Designing a minibinder against an archaeal RNase H type-1 domain-containing protein

Target sequence: MQVFYIDGQSQGNEQNSLPRKAKIAIAYAESYPVDPGKFRIYWQPIGDRTNNEAEYYALLKALELIAEKVEGKVPGSIGGALVRSDSKLVVNQVNGEWRVEDERLLELSSQARAVIEKLGSIRLEWVPREENYAGLWLEGKLRPFSVERLREQPAKPSGLS

Starting binder: MSLAELFASSDGNSPESKASARRLAKYRAKNINAMKKEGKSKKKIRKAKRVHKRVGNDYFSPEGAKFLFRLFGKRLSKKSRKIFKKALKKLQ

Here is the predicted structure of the unmutated complex.
């Protein structure tokens, strides 16, 4: 079972600075239970985004990586993926436990849910911050196996087109 | 398997694809019902339904597939983009 820890953070919300500087990180492990020294980190700046938007973009990016890693690997290796986030909002909104009415979040949650339903065999779970290895890496608290800055443009939010 | 290959391997009329579409519809209906229980205005509920339809009702249609291609398209390998485009043409 492949495991993806996700975190999105935005600087400037607490400082009222504009434009906001958000980024995402994904800590990937090929198996569970995880070995912190064996995480592969994928990260990307995502520009002017709120904290909640950044958390959602991290989820969408992890879903993209799930699909792409199967593409470059042995067929039939889609035995399931576990995605872990310390955002209760994202986890509960995507899992359908909390209502979503904000237009931007409706769009992001609906995109994420549609992709999850299409891929199949994906679980999204909440974890406390101290167990979120993507967040720990962003805070300089993790020494991973590898780090890759993603060079592709982030997915466009529908509300900006 | 990439998202493009996942879309290409999916028969829109297959039991699996229909089951996935039903689960997405149920997820959305649950959200609309929660908004109604919270007393949200009819205007807000109609707006939420429009967003759901724009983003996800077309997930298993050419429009929805084109939307997902715009979302993920630049991040796909050249091979996967070709597969995705072929799948989109088949859905037309």
């Amino acid at each position: 079972m492949q495991v993806f820890y996700i975190d999105g953070q935005s600087q400037g919300n607490e400082q009222n600075s504009l434009p906001r500087k958000a980024k995402i990180a994904i800590a990937y492990a090929e198996s569970y239970p995880v070995d912190p020294g064996k995480f592969r980190i994928y990260w990307q700046p995502i520009g002017d985004r709120t904290n909640n938007e950044a958390e959602y973009y991290a989820l969408l990016k992890a879903l993209e990586l799930i699909a792409e890693k199967v593409e470059g690997k042995v067929p039939g290796s889609i035995g399931g993926a576990l995605v872990r986030s310390d955002s209760k909002l994202v986890v509960n909104q995507v899992n359908g436990e909390w209502r979503v009415e904000d237009e931007r979040l409706l769009e992001l949650s609906s995109q994420a849910r549609a992709v999850i339903e299409k891929l199949g065999s994906i679980r999204l779970e909440w974890v406390p911050r101290e167990e979120n290895y993507a967040g720990l890496w962003l805070e300089g608290k993790l020494r991973p196996f590898s780090v890759e800055r993603l060079r592709e443009q982030p997915a466009k939010p529908s509300g900006l087109s | 398997m990439s998202l493009a290959e996942l879309f290409a391997s999916s028969d829109g009329n297959s039991p699996e694809s229909k089951a996935s579409a039903r689960r997405l519809a149920k997820y959305r209906a649950k959200n609309i019902n929660a908004m109604k229980k919270e007393g949200k205005s009819k205007k807000k509920i109609r707006k939420a339904k429009r967003v759901h339809k724009r983003v996800g009702n077309d997930y298993f249609s050419p429009e929805g597939a084109k939307f997902l291609f715009r979302l993920f398209g630049k991040r796909l390998s050249k091979k996967s983009r070709k597969i995705f485009k072929k799948a989109l043409k088949k859905l037309q």

All structures and changes in binding described here are computed predictions, not measurements.

1. D58T shortens and neutralizes an aspartate in binder helix 3 that has no steady contact with the target. Against the parent, here the starting design, the prediction comes out far worse. The variant cannot be placed on the target with confidence, and the contacts do not explain why. The change is dropped.

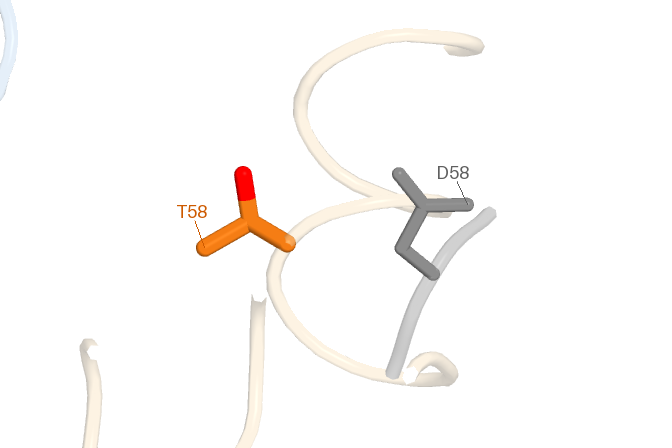
D58T, with no target residue near enough to draw; in all close-ups the old side chain is gray, the new one orange and target residues blue. Throughout, dashed lines are the polar contacts of just the one model drawn; some don't hold up in repeat predictions, and the text doesn't count them.

2. A34K+D58T pairs the same threonine with a lysine in helix 2, where the binder's A34 only grazes target R99. Following these changes, the target is predicted to be bound better than by the parent. K34 hydrogen-bonds to the backbone of target G96 and lies against target E97 and R99, while T58 makes no steady contact. Since D58T alone fares badly, the gain probably comes from the lysine, which is long enough to reach this target loop and can donate a hydrogen bond to a backbone carbonyl. This variant, with both changes, becomes the parent.

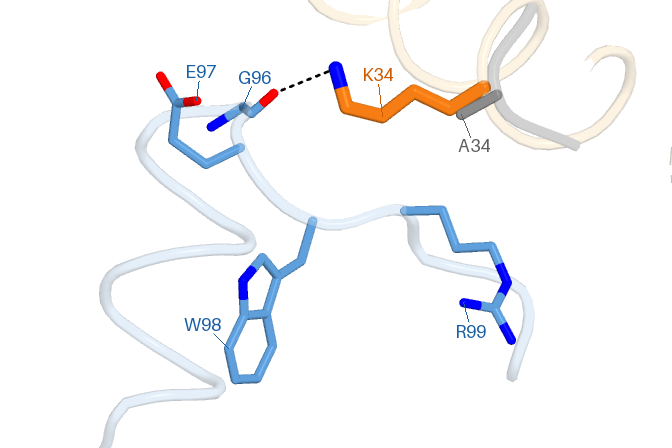
A34K beside target G96, E97, W98 and R99.

3. E5V+L71R replaces a helix 1 glutamate that lacks steady target contact and a helix 4 leucine that brushes target E64. The pair is expected to leave binding about as it is. The binder shifts: V5 rests on target E71, R71 just reaches target P157, and binder F60 meets target K118. Meanwhile, binder L3 leaves target A67, and binder R28 loses its hydrogen bond to target S110. Gains and losses plausibly cancel, and the parent stays.

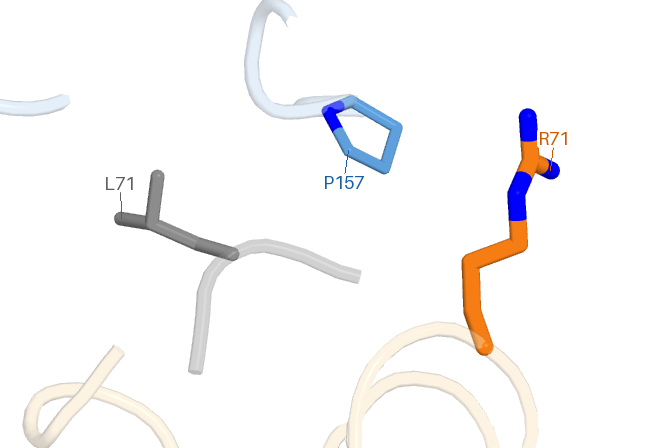
L71R near target P157.

4. R23F+E38Q removes two charges from helix 2. The binder's R23 and E38 lie against target E117 and R99, respectively, and form salt bridges with them. Relative to the parent, the modelled interaction is much weaker, and no reliable pose emerges. Neither phenylalanine nor glutamine can form a salt bridge, which is a likely cause, although the damage cannot be assigned to either change alone. Both are discarded.

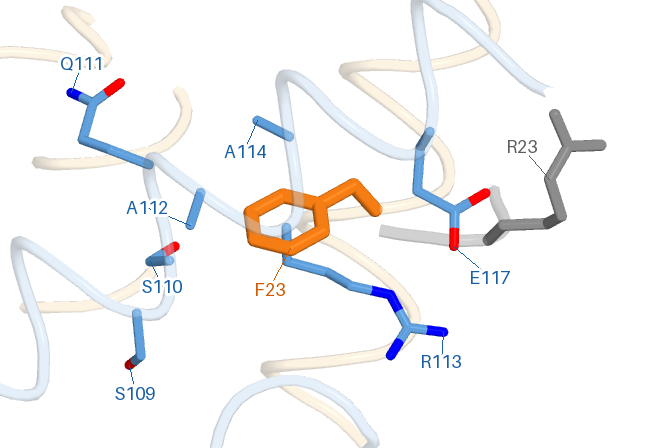
R23F with nearby target residues, including R113, A114 and E117.

5. K44E reverses the charge of a helix 3 lysine that forms a salt bridge with target E101. Of the two designs, the parent is by far the better predicted binder. The variant's position on the target is uncertain. A glutamate here would turn attraction into repulsion, next to a target stretch that also carries the acidic E103. K44 is retained.

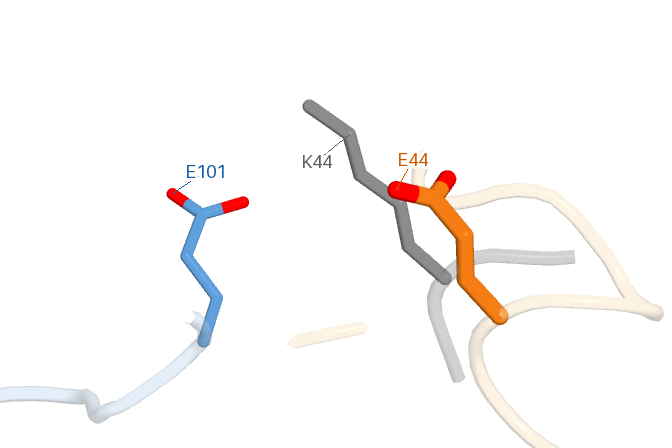
K44E and target E101.

6. S77G removes the side chain of a binder loop serine that has no steady target contact. With this variant, binding is expected to stay roughly level with the parent. G77 makes no steady contact either. Binder R75 is no longer close to the like-charged target R151, but this brings no evident benefit. The loop seems to tolerate the extra flexibility of glycine, and the parent is kept.

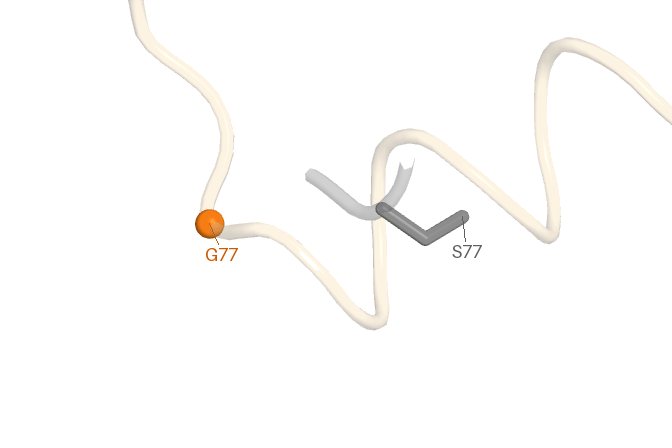
S77G, with no target residue close enough to show.

7. Y27E puts an acid in place of a helix 2 tyrosine that hydrogen-bonds to the backbone of target Q93 and nestles against target V94, G96 and R113. The computed result is far worse than for the parent, with no convincing binding arrangement. A negative charge might seem a good match for target R113, but glutamate has neither the broad ring that covers this patch nor the hydroxyl that can donate a hydrogen bond. Losing these features probably outweighs any attraction. The change is rejected.

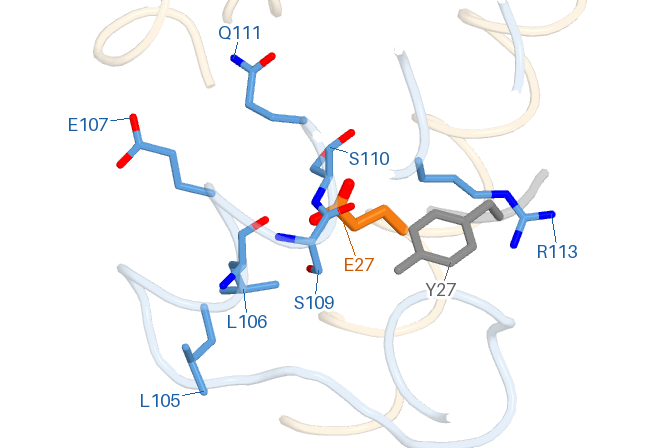
Y27E laid onto the parent's pose, near target residues including L106, S109, S110 and R113.

8. N31R+K34Q+R75K alters helices 2 and 4. Binder N31 lies against target V100 and hydrogen-bonds to its backbone, while K34 holds target G96, E97 and R99. Binder R75 forms salt bridges with target E64 and E68. After these changes, the target is expected to be bound far more poorly than by the parent. The model finds no pose it can trust. Arginine may be too long for the short backbone bond that asparagine makes, and glutamine lacks lysine's reach and charge, but no single change is shown to be responsible. None is carried forward.

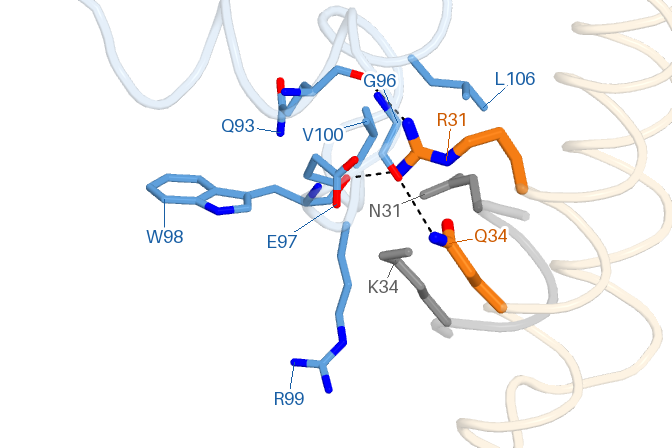
N31R and K34Q beside target residues including G96, E97, R99 and V100.

9. K34L+V55A replaces the lysine bonded to the backbone of target G96 and trims a helix 3 valine that sits against target E107, S110 and Q111. The combination is expected to weaken binding. L34 still leans on target R99, but its side chain cannot hydrogen-bond, and A55 has no steady contact. The binder shifts, with its R50 taking over from its K47 in pairing with target E103. Both the lost polar anchor and the smaller side chain at position 55 may contribute. The parent stands.

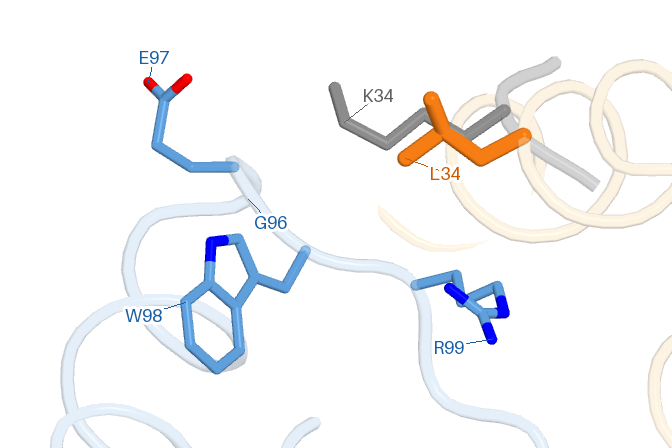
K34L next to target G96, E97, W98 and R99.

10. K34E+L71H+K74L reverses the charge facing target G96, E97 and R99. It also changes two residues in binder helix 4: L71, which skims target E64, and K74, which rests on target P154. Compared with the parent, the predicted interaction is weaker. E34 only grazes target R99, H71 has no steady contact, and L74 settles against target E64. Like leucine, glutamate cannot donate the hydrogen bond that lysine makes to the target backbone. Every replacement of K34 tried has fared worse, which suggests that the lysine matters, though each comes with other changes. These changes are dropped.

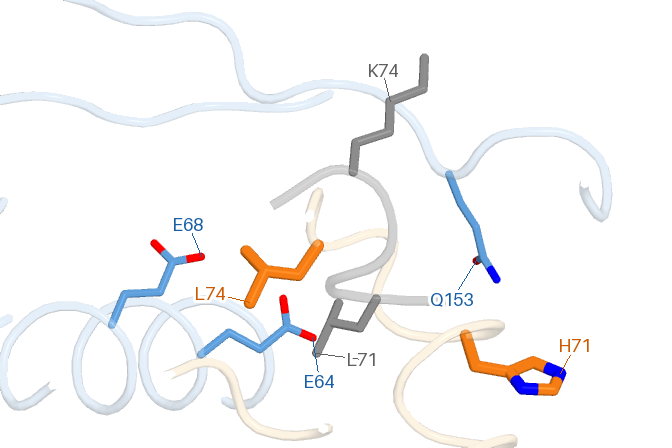
K74L and L71H with target E64, E68 and Q153.

11. S2T+S20A+R28W changes the binder's N-terminal loop and helix 2. S2 lightly touches target E71, S20 hydrogen-bonds to the backbone of target E117, and R28 hydrogen-bonds to target S110. Between parent and variant, the better predicted binder is the variant. T2 brushes target E64, A20 rests against target E117, and W28 both hydrogen-bonds to target S110 and presses against it. The pose shifts, bringing binder Y59 onto target Q111 and binder F60 onto target A114 and K118, while binder F72 leaves target E64. Tryptophan offers a hydrogen-bond donor on a broad ring, and alanine favors a helix, so either could help, as could the new seating. The three changes pass together into the new parent.

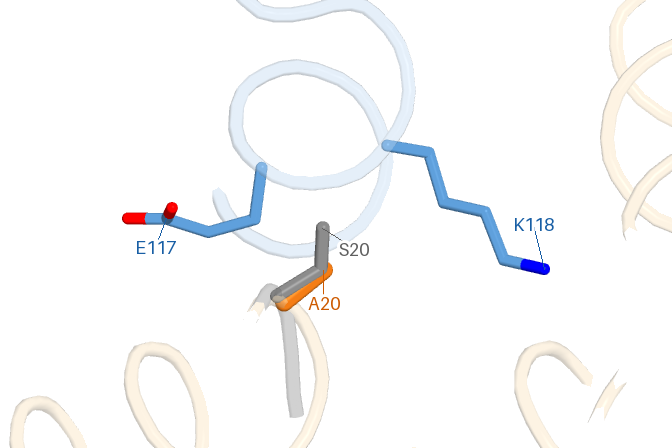
S20A beside target E117 and K118.

12. D11S replaces an aspartate in the loop between binder helices 1 and 2, where it makes no steady target contact. Predicted binding falls far below that of the parent, and the variant has no dependable pose. Target contacts offer no explanation; the aspartate may help shape the binder's own loop. D11 stays.

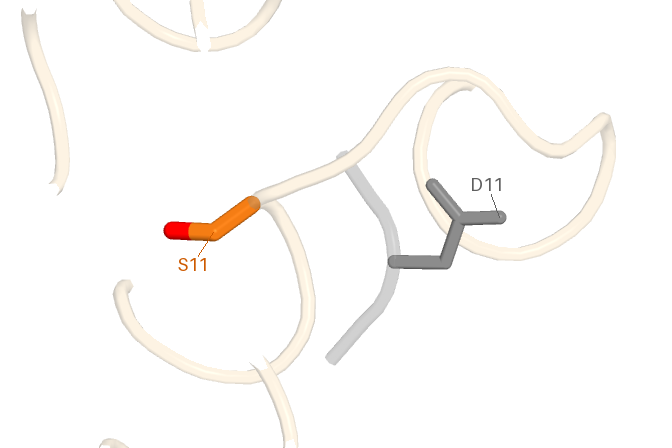
D11S, with no target residue within drawing range.

13. S17A+Y59F removes two hydroxyl groups. Binder S17, in helix 2, has only a glancing contact with target K118, and Y59, in helix 3, lies against target Q111 and A114. The prediction is far worse than for the parent. A17 has no steady contact, F59 keeps the tyrosine's partners and adds target V115, and binder R75 leaves target P154. These modest differences do not account for so large a drop, and either change could be the cause. Neither is kept.

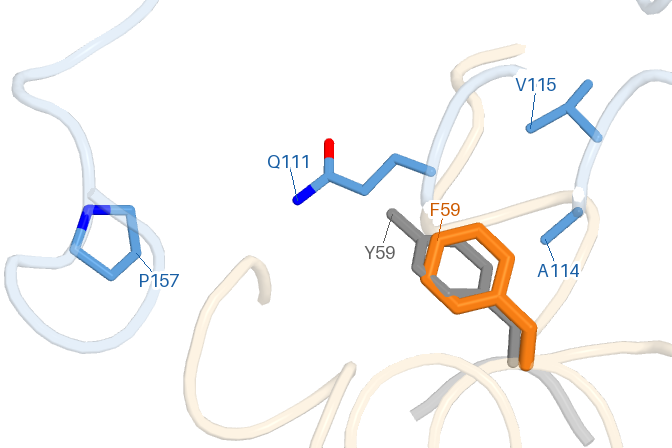
Y59F with target Q111, A114, V115 and P157.

14. K49I exchanges a helix 3 lysine with no steady target contact for a branched, nonpolar residue. Following this change, the target is predicted to be bound far better than by the parent. I49 makes no steady contact either, but the interface adjusts elsewhere. Binder F7 replaces binder L6 against target L119, binder A20 meets target K118, and binder Y59 reaches target V115. Binder K34 gives up its bond to target G96 and bonds to the backbone of target E97 instead. The effect appears indirect, perhaps arising from how the binder's helices fit together. This variant becomes the parent.

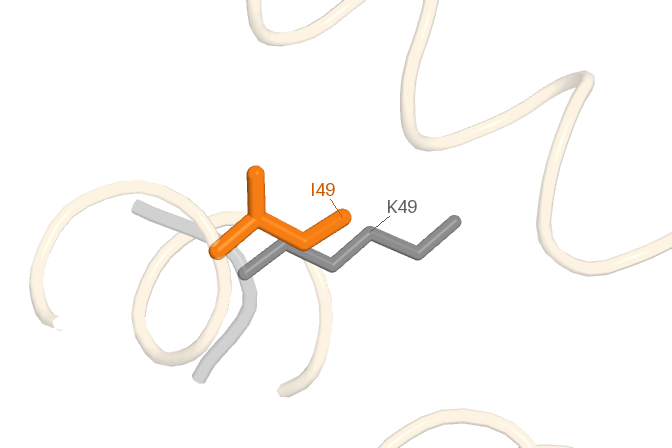
K49I, with no target residue near enough to include.

15. Y27T puts a small hydroxyl-bearing residue in place of the tyrosine that covers target V94, G96 and R113 and bonds to the backbone of target Q93. It is expected to weaken binding. T27 hydrogen-bonds to target R113 but loses the tyrosine's other contacts. Binder K30 also loses its bond to target G96, and binder K40 no longer rests on target E101. Together with Y27E, this suggests that a polar group alone cannot replace the ring's reach and surface. The parent is retained.

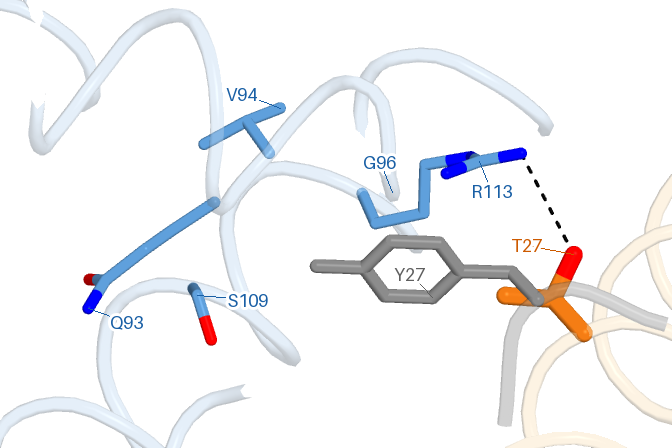
Y27T among target Q93, V94, G96, S109 and R113.

The best design overall is variant 14, which carries S2T+S20A+R28W+A34K+K49I+D58T. It is predicted to bind far better than the starting design, with a confidently modelled interface.

Final binder: MTLAELFASSDGNSPESKAAARRLAKYWAKNINKMKKEGKSKKKIRKAIRVHKRVGNTYFSPEGAKFLFRLFGKRLSKKSRKIFKKALKKLQ

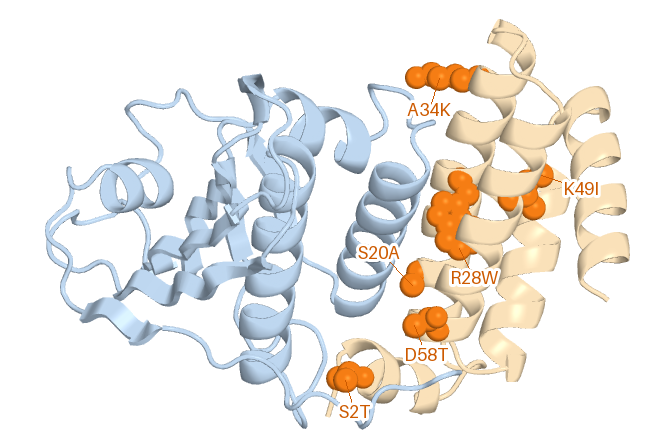
The final complex, with the target in pale blue, the binder in pale orange and side chains that differ from the start as orange spheres.

For this target, the predictions favor a binder that grips the backbone from target Q93 to V100 and covers the neighboring helix. Binder position 27 is best served by tyrosine, with its ring and hydroxyl. K30, N31 and K34 supply hydrogen bonds to the backbone of target G96, V100 and E97, respectively. Along the target helix from L106 to L119, the binder presents mostly nonpolar and aromatic side chains: L3, F7, A20, L24, V51, H52, V55, Y59 and F60. Complementary charges complete the interface, with binder R23 facing target E117, binder E38 facing target R99, binder K40 facing target E101 and binder R54 facing target E107.

The predictions argue against a small or acidic residue at binder position 27 and an acid at position 44. Less directly, they discourage replacing K34, trimming V55, removing the charges at 23 and 38 together, or combining S17A with Y59F. They favor W28 and A20 as part of their set with T2. Binder positions without steady target contact also deserve care: isoleucine is favored at 49 and aspartate at 11, and threonine at 58 is supported only in the company of K34.